Engineer: The target is a type II toxin-antitoxin system RelE/ParE family toxin from Bacteroidota, possibly one domain of it.

Target sequence: MKRYTVVVSQTAERELSKLPARTVERIINVLKSLEQNPRPVSCRKLKGYKNLWRFRIGDYRVIYSIDDIILLVDVREAGHRKDIYNKL

Starting antibody Fv: VH: QVQLEQSGAEVKKPGSSVKVSCKASGPIFDIYALSWVRQAPGQGLEWMGRINYEDGKTNYAQKFQGRVTFTADKSTATSYMELRSLKSEDTAVYYCARIYGLLSNDSMDVWGLGTTVTVSS VL: DIVMTQSPLSLPVIPGEPASISCRSSQSLLNSNGQNLLDWYLQKPGQSPQLLIYLALVRASGVPDRFSGSGSGTDFTLTISRVEAEDVGVYYCLQTFQSPHHTFGGGTKLEIK

Co-folded model of the target and the binder:
């Protein structure tokens, strides 16, 4: 079974450091699960963007891209739902 | 981004030991493991080993087996590298480097500033 | 241990021109997922090393797009499309295929002519 490499961008790492610790813990657990399945049923592809995907934890959203050739998941943004789409 | 703060320079006599610390600070994100890498004066980089933060499991390069011990304390975000039975050829800058908690490979994406260890009689 | 051989040992360049650095491994770095476990690092004068490229191809976060990696198996190349003065330093490849026996290449010093 193929296993994806999950990386977190400097931008996303900085954004995660500002979130509540419990929220970050939940986000990290989902990120680890993306190694086995980068498209869980709870995720959504973002319309109007090339190859961007999202999952949510409460009021927070995490945006990532998937490269199926090199098996890479790149976490691009993380933040509150009211702010996250302004960054795209 | 996490920062790795290393302890200060050391001057040691042959036959003694050195213990270098590496403390993670700043916006703390899950650190999976730390690697230790050294560089003798005018020489290239030499991988020494790694230690996993959560369970303390270590892997040492064969050259250092029996002479080096890594420890880690996740509650203080601090790791230690102890090198025993020092020789003049152990004179080097010693770096700690983060293995990111979500990478499935051992790439070192954040590095400490290095700790100079000088072994002389 | 996997032996990593870099060439050239020293690379004088003129600013604005391209540069290429080669890294060859004694055995394939291609894992069962089809990923090449090869990193590139830059150590600028007086600084700690910094990660440039991982998985042979992927730029680390914050690395300028003039840096690119290529190659597979045993032969890898780091390319700088237009060298800038800030790019001077020693470049190292690292194989992380053999855990825990990771090995660096011997380094390539990039310097301005």
């Amino acid at each position: 079974m193929k296993r994806y490499t999950v990386v977190v961008s400097q931008t996303a790492e900085r954004e995660l450091s500002k979130l509540p610790a419990r929220t970050v813990e939940r986000i990290i657990n989902v990120l680890k699960s993306l190694e086995q399945n980068p498209r869980p049923v709870s995720c959504r592809k973002l319309k109007g963007y090339k190859n961007l995907w999202r999952f949510r934890i409460g009021d927070y959203r995490v945006i990532y891209s998937i490269d199926d050739i090199i098996l890479l998941v790149d976490v691009r943004e993380a933040g509150h739902r009211k702010d996250i789409y302004n960054k795209l | 981004q996490v920062q790795l703060e290393q302890s200060g320079a050391e001057v040691k006599k042959p036959g003694s030991s050195v213990k270098v610390s590496c403390k993670a600070s700043g916006p703390i994100f899950d650190i999976y493991a730390l690697s230790w890498v050294r560089q003798a004066p005018g020489q290239g980089l030499e991988w020494m080993g790694r230690i996993n933060y959560e369970d303390g499991k270590t892997n040492y390069a064969q050259k250092f087996q029996g002479r080096v011990t890594f420890t880690a304390d996740k509650s203080t975000a601090t790791s230690y590298m102890e090198l025993r039975s020092l020789k003049s050829e152990d004179t080097a800058v010693y770096y700690c480097a983060r293995i990111y908690g979500l990478l499935s490979n051992d790439s070192m994406d954040v590095w400490g500033l290095g700790t100079t260890v000088t072994v002389s009689s | 241990d996997i032996v990593m051989t870099q060439s050239p040992l020293s690379l004088p360049v003129i600013p604005g021109e391209p540069a290429s650095i080669s890294c060859r491994s004694s055995q394939s770095l291609l894992n069962s997922n089809g990923q090449n476990l090869l990193d590139w690092y830059l150590q600028k004068p007086g600084q700690s090393p910094q990660l440039l490229i991982y998985l042979a191809l992927v730029r680390a976060s914050g690395v300028p797009d003039r840096f690119s990696g290529s190659g597979s198996g045993t032969d890898f190349t780091l390319t700088i499309s237009r060298v800038e003065a800030e790019d001077v330093g020693v470049y190292y490849c690292l194989q992380t295929f053999q855990s825990p026996h990771h090995t660096f290449g011997g380094g390539t010093k990039l310097e301005i002519k």

How does it sit?

Analyst: Every structure and outcome here is computed, with nothing measured. Numbering runs sequentially along each chain. Heavy-chain CDR-H1 lies against the target's helices, while CDR-H3 meets the target strand at Val6 to Val8 and forms a salt bridge to target Glu13. The light chain covers target Thr5, Val7 and Ile70 to Leu72.

Engineer: The first mutant pairs heavy-chain Leu102Glu with light-chain Ser61Asn. The leucine nestles among target Val6, Val8, Ile28 and Leu31, and the serine hydrogen-bonds to target Gln10.

Analyst: It ranks far worse than the start, and the model cannot place it reliably. Burying a carboxylate in that hydrophobic patch is a plausible cause, though the swaps aren't separated.

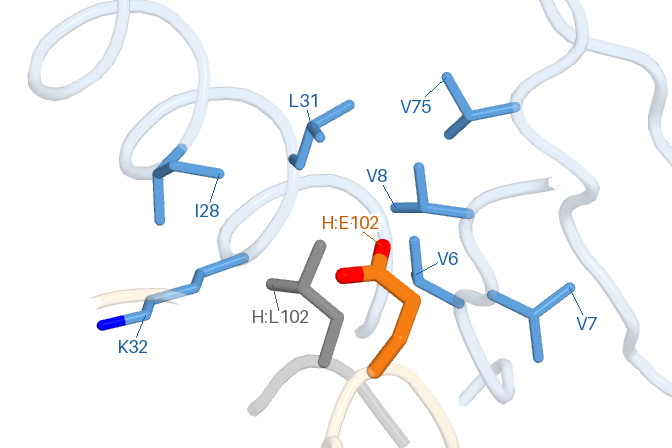
Heavy-chain Leu102Glu overlaid on the earlier pose near target Val6, Val8, Ile28 and Leu31, with the old side chain gray, the new orange and target residues blue. The close-ups each come from a single predicted structure, whose polar contacts are dashed; a bond that most other predictions lack is treated as absent in the text.

Engineer: What about heavy-chain Gly101Ala? That CDR-H3 glycine has no consistent target contact.

Analyst: This is predicted to be beneficial and becomes the incumbent. The alanine only grazes target Thr5, Val6 and Val7, so it may work by restricting a flexible loop. Elsewhere, heavy-chain Glu54 gains a salt bridge to target Lys32, and light-chain Ser61 loses its hydrogen bonds to target Gln10.

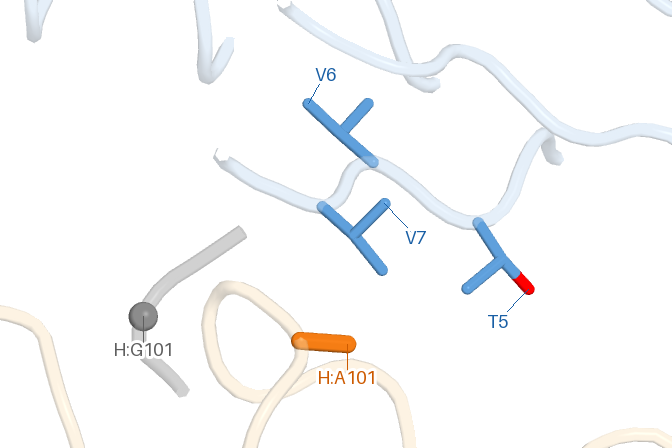
Heavy-chain Gly101Ala beside target Thr5, Val6 and Val7, with the old binder overlaid on the new pose.

Engineer: Next, heavy-chain Ile28Leu with light-chain Asn33Asp. The isoleucine touches target Glu13, Leu16 and Ile28. The asparagine, in CDR-L1, hydrogen-bonds to the backbone of target Arg3 and rests against target Leu71.

Analyst: The pair ranks better, and both swaps carry forward. The leucine keeps target Glu13 and Leu16, while the aspartate lies against target Lys2 and hydrogen-bonds to it through its own backbone. A negative charge may suit the target's basic N-terminus, but neither swap can claim the gain alone.

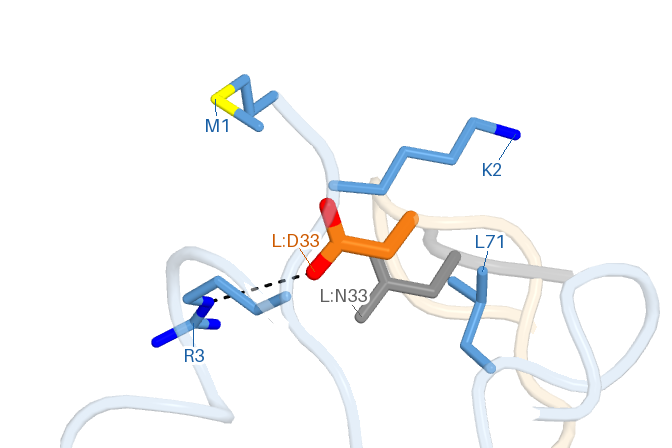
Light-chain Asn33Asp with target Met1, Lys2, Arg3 and Leu71.

Engineer: And heavy-chain Tyr100Val plus Leu103Pro? In CDR-H3, the tyrosine leans on target Val7, and the leucine on target Lys32 and Glu35.

Analyst: That mutant ranks worse than the incumbent. The valine scarcely reaches target Val7, the proline retains only target Glu35, and heavy-chain Leu102 loses target Val8. Either reduced packing or proline's backbone constraint could be responsible.

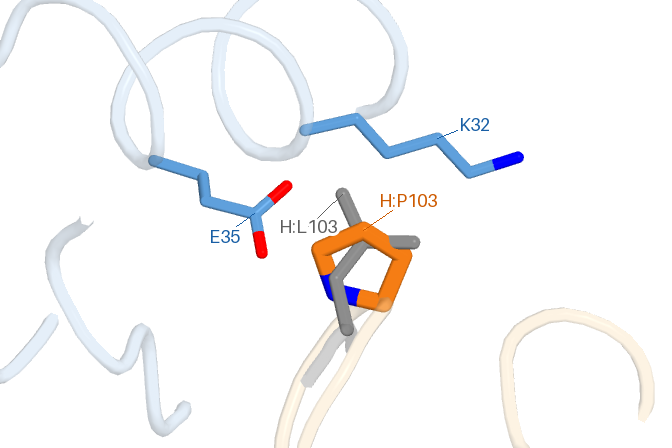
Heavy-chain Leu103Pro near target Lys32 and Glu35.

Engineer: Heavy-chain Ser104 hydrogen-bonds to target Glu35. What does Ser104Arg do?

Analyst: It is predicted to be neutral, so serine stays. The arginine touches target Glu35 but also target Arg3, and attraction to one may offset repulsion from the other.

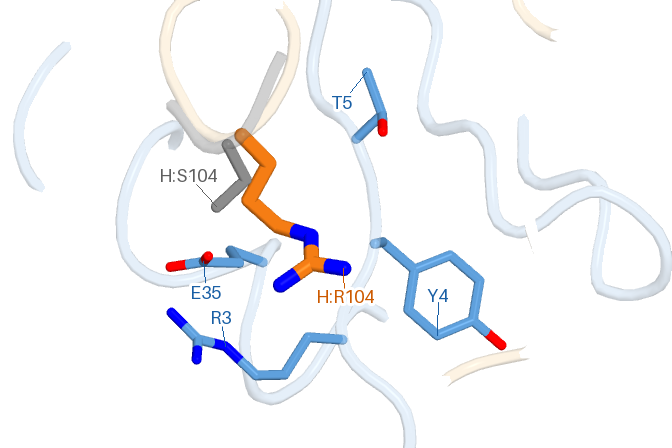
Heavy-chain Ser104Arg near target Arg3 and Glu35.

Engineer: Take light-chain Leu55Asp, in CDR-L2, where the leucine sits against target Thr5.

Analyst: By the model, it is far less likely to bind, and no dependable pose emerges. A short, charged side chain probably sacrifices packing while being costly to strip of water.

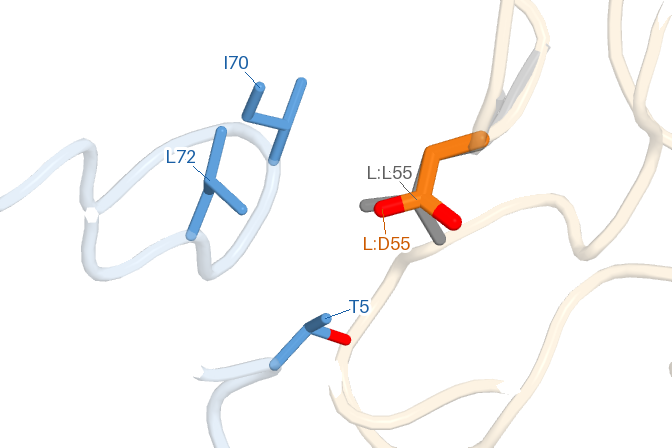
Light-chain Leu55Asp overlaid on the earlier pose near target Thr5, Ile70 and Leu72.

Engineer: Suppose heavy-chain Ala101Gly and light-chain Asp33Asn restore those starting residues. The alanine skims target Thr5 to Val7, and the aspartate contacts target Lys2.

Analyst: The combination is predicted to be deleterious. The glycine brushes target Val6 and Val7, and the asparagine returns to target Arg3 and Leu71. This supports keeping alanine and aspartate together, without revealing each one's share.

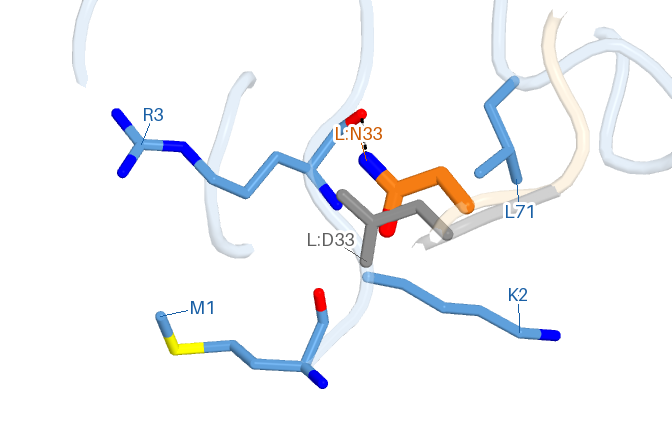
Light-chain Asp33Asn with target Met1, Lys2, Arg3 and Leu71.

Engineer: Heavy-chain Arg98, at the base of CDR-H3, makes the salt bridge to target Glu13. How does Arg98Gln fare?

Analyst: It ranks far worse. Glutamine holds no lasting target contact, heavy-chain Tyr32 loses target Glu13, and heavy-chain Ser104 loses its hydrogen bond to target Glu35. The charge pair seems to help position the surrounding loops.

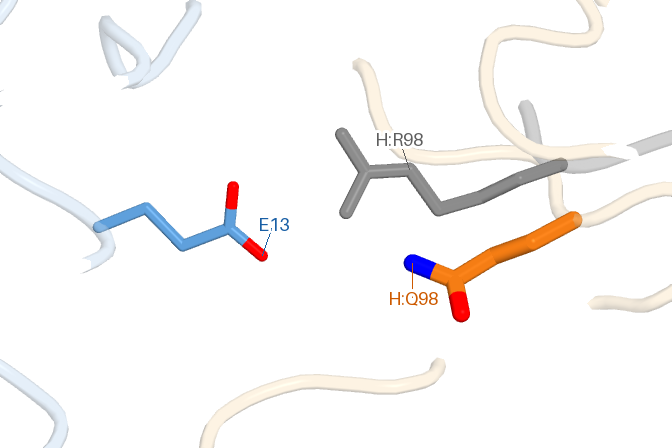
Heavy-chain Arg98Gln and target Glu13.

Engineer: And heavy-chain Arg98Glu, replacing that same partner of target Glu13?

Analyst: The model predicts it to destabilize the complex greatly and finds no convincing placement. Glutamate would face a like charge. Since neutral glutamine also fares badly, losing the salt bridge is the likely common cause.

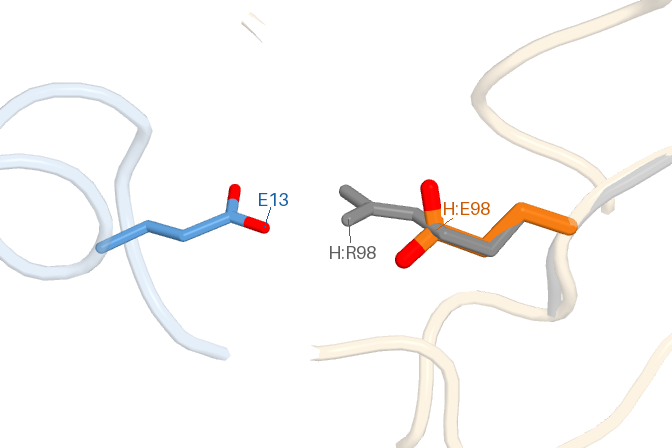
Heavy-chain Arg98Glu overlaid on the earlier pose near target Glu13.

Engineer: Light-chain Tyr54, a framework residue, only grazes target Val7 and Leu72 in the incumbent. What about Tyr54Asn?

Analyst: The swap is predicted to be strongly deleterious. Asparagine makes no persistent target contact, and light-chain Val58 moves from target Leu72 to Ile70. The tyrosine's faint contacts don't explain so large a drop, though its ring may support neighboring loops.

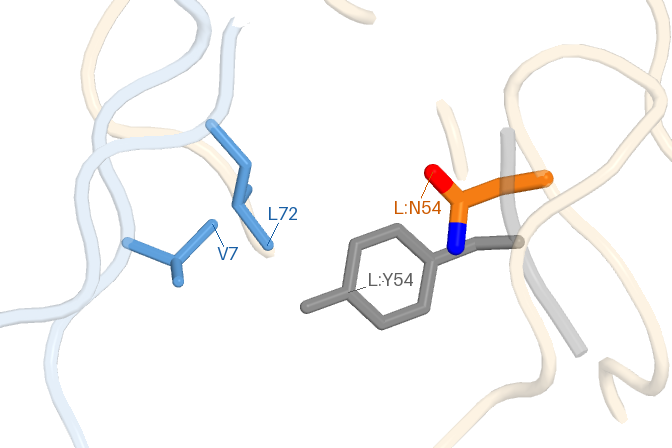
Light-chain Tyr54Asn near target Val7 and Leu72.

Engineer: Consider light-chain Val58Glu. That CDR-L2 valine rests on target Leu72.

Analyst: This mutant ranks far worse, with its pose left uncertain. Glutamate likely spoils a hydrophobic contact, and the nearby target Asp67 may repel it.

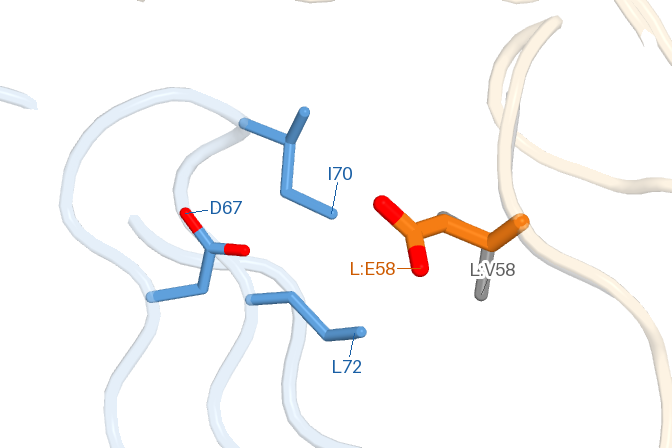
Light-chain Val58Glu overlaid on the earlier pose near target Asp67, Ile70 and Leu72.

Engineer: Now heavy-chain Leu28Met with light-chain Asp33Ile. The leucine meets target Glu13 and Leu16, and the aspartate meets target Lys2.

Analyst: Together they make binding much less likely, by the model. Methionine keeps the leucine's partners and adds target Val24, while isoleucine trades target Lys2 for Arg3 and Leu71. Losing a polar group beside the basic terminus could matter, but the two effects can't be disentangled.

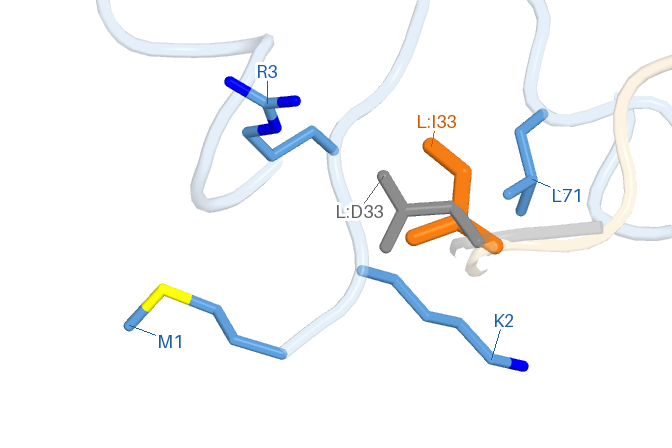
Light-chain Asp33Ile with target Met1, Lys2, Arg3 and Leu71.

Engineer: Back at light-chain Leu55, which covers target Thr5, what does Leu55Gln do?

Analyst: It is predicted to destabilize the complex substantially. Glutamine hydrogen-bonds to target Thr5 and the backbone of target Ile70, but the pose shifts, and light-chain Gln35 loses its bonds to the backbone of target Ile70 and Leu71. The new bonds apparently displace existing ones. Taken with the aspartate result, this suggests a nonpolar side chain belongs here.

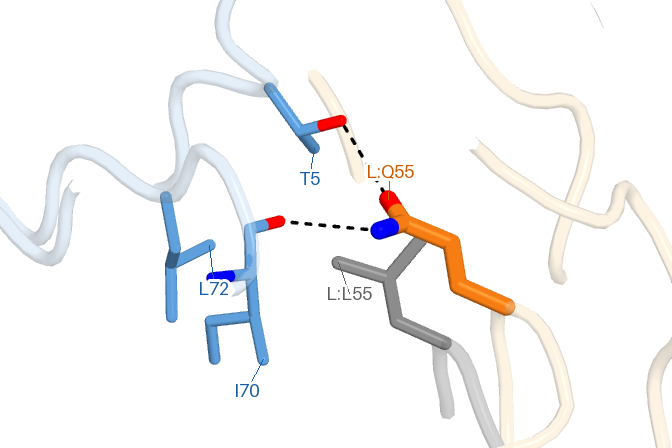
Light-chain Leu55Gln near target Thr5, Ile70 and Leu72.

Engineer: What about heavy-chain Tyr100Val alone, replacing the ring that lies against target Val7?

Analyst: It ranks better and becomes the incumbent. Valine keeps the contact with target Val7, and light-chain Tyr54 now settles against that residue too, perhaps because the smaller side chain leaves room. This points to heavy-chain Leu103Pro as the liability in the earlier pairing.

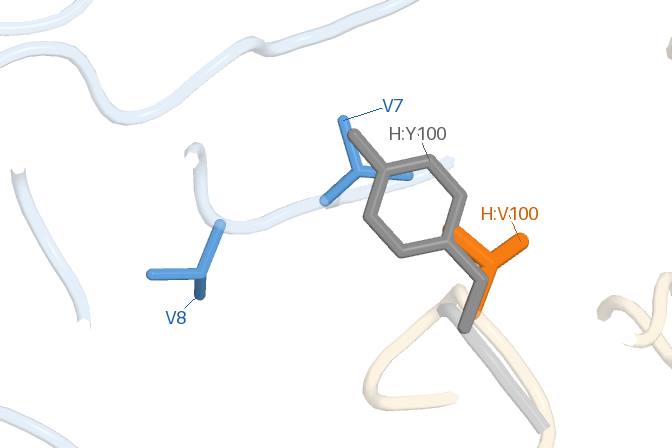
Heavy-chain Tyr100Val beside target Val7 and Val8.

Engineer: And heavy-chain Asp55Asn with light-chain Leu57Ser? The CDR-H2 aspartate has no regular target contact, while the CDR-L2 leucine touches target Ile70.

Analyst: The pair ranks about the same, so the incumbent stays. The asparagine also remains clear of the target, and the serine only skims target Ile70. Light-chain Val58 picks up that contact, possibly compensating.

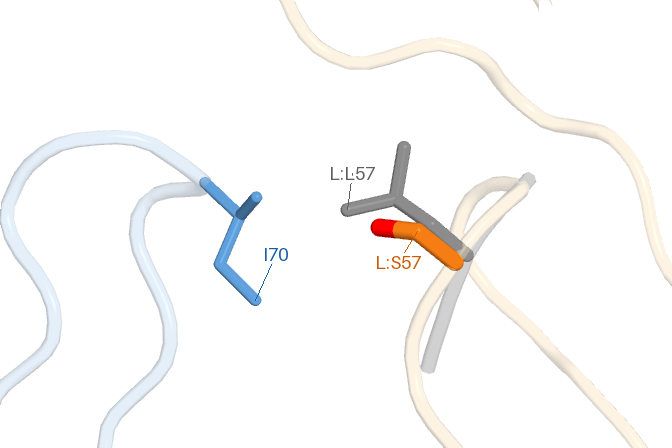
Light-chain Leu57Ser near target Ile70.

Engineer: Which design comes out best overall?

Analyst: The one carrying heavy-chain Ile28Leu, Gly101Ala and Tyr100Val with light-chain Asn33Asp. It ranks far better than the start, and its interface is predicted with confidence.

Final design: VH: QVQLEQSGAEVKKPGSSVKVSCKASGPLFDIYALSWVRQAPGQGLEWMGRINYEDGKTNYAQKFQGRVTFTADKSTATSYMELRSLKSEDTAVYYCARIVALLSNDSMDVWGLGTTVTVSS VL: DIVMTQSPLSLPVIPGEPASISCRSSQSLLNSDGQNLLDWYLQKPGQSPQLLIYLALVRASGVPDRFSGSGSGTDFTLTISRVEAEDVGVYYCLQTFQSPHHTFGGGTKLEIK

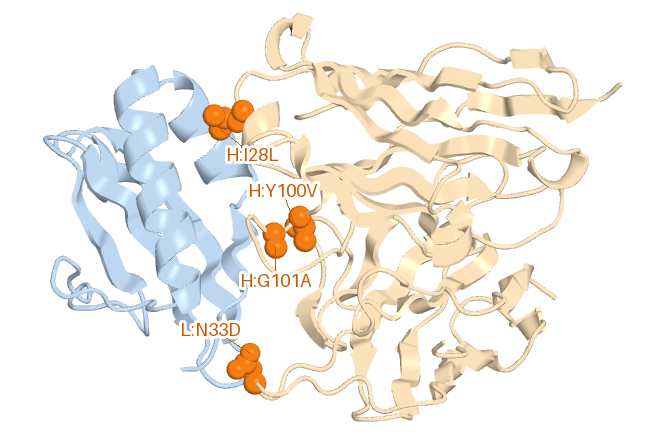
The whole final complex, with the target pale blue, the binder pale orange and side chains that differ from the start as orange spheres.

Engineer: So what does this target want from a binder?

Analyst: The predictions favor a positive charge facing target Glu13, supplied by heavy-chain Arg98, and close nonpolar packing along the target's strands. In the heavy chain, that means compact Val100 over target Val7, alanine at 101, and Leu102 against target Val8 and Leu31, with its backbone hydrogen-bonded to that of target Val6. In the light chain, they favor aromatic Tyr54, nonpolar Leu55 on target Thr5 and Val58 on target Leu72, and leaving Gln35's hydrogen bonds undisturbed. Light-chain Asp33 near target Lys2 and heavy-chain Leu28 near target Leu16 are favored too, though only on evidence from paired swaps.

The model disfavors removing the charge at heavy-chain 98, putting polar or charged side chains at light-chain 54, 55 or 58, and probably glutamate at heavy-chain 102 or proline at heavy-chain 103. Heavy-chain 55 and 104 and light-chain 57 appear more tolerant.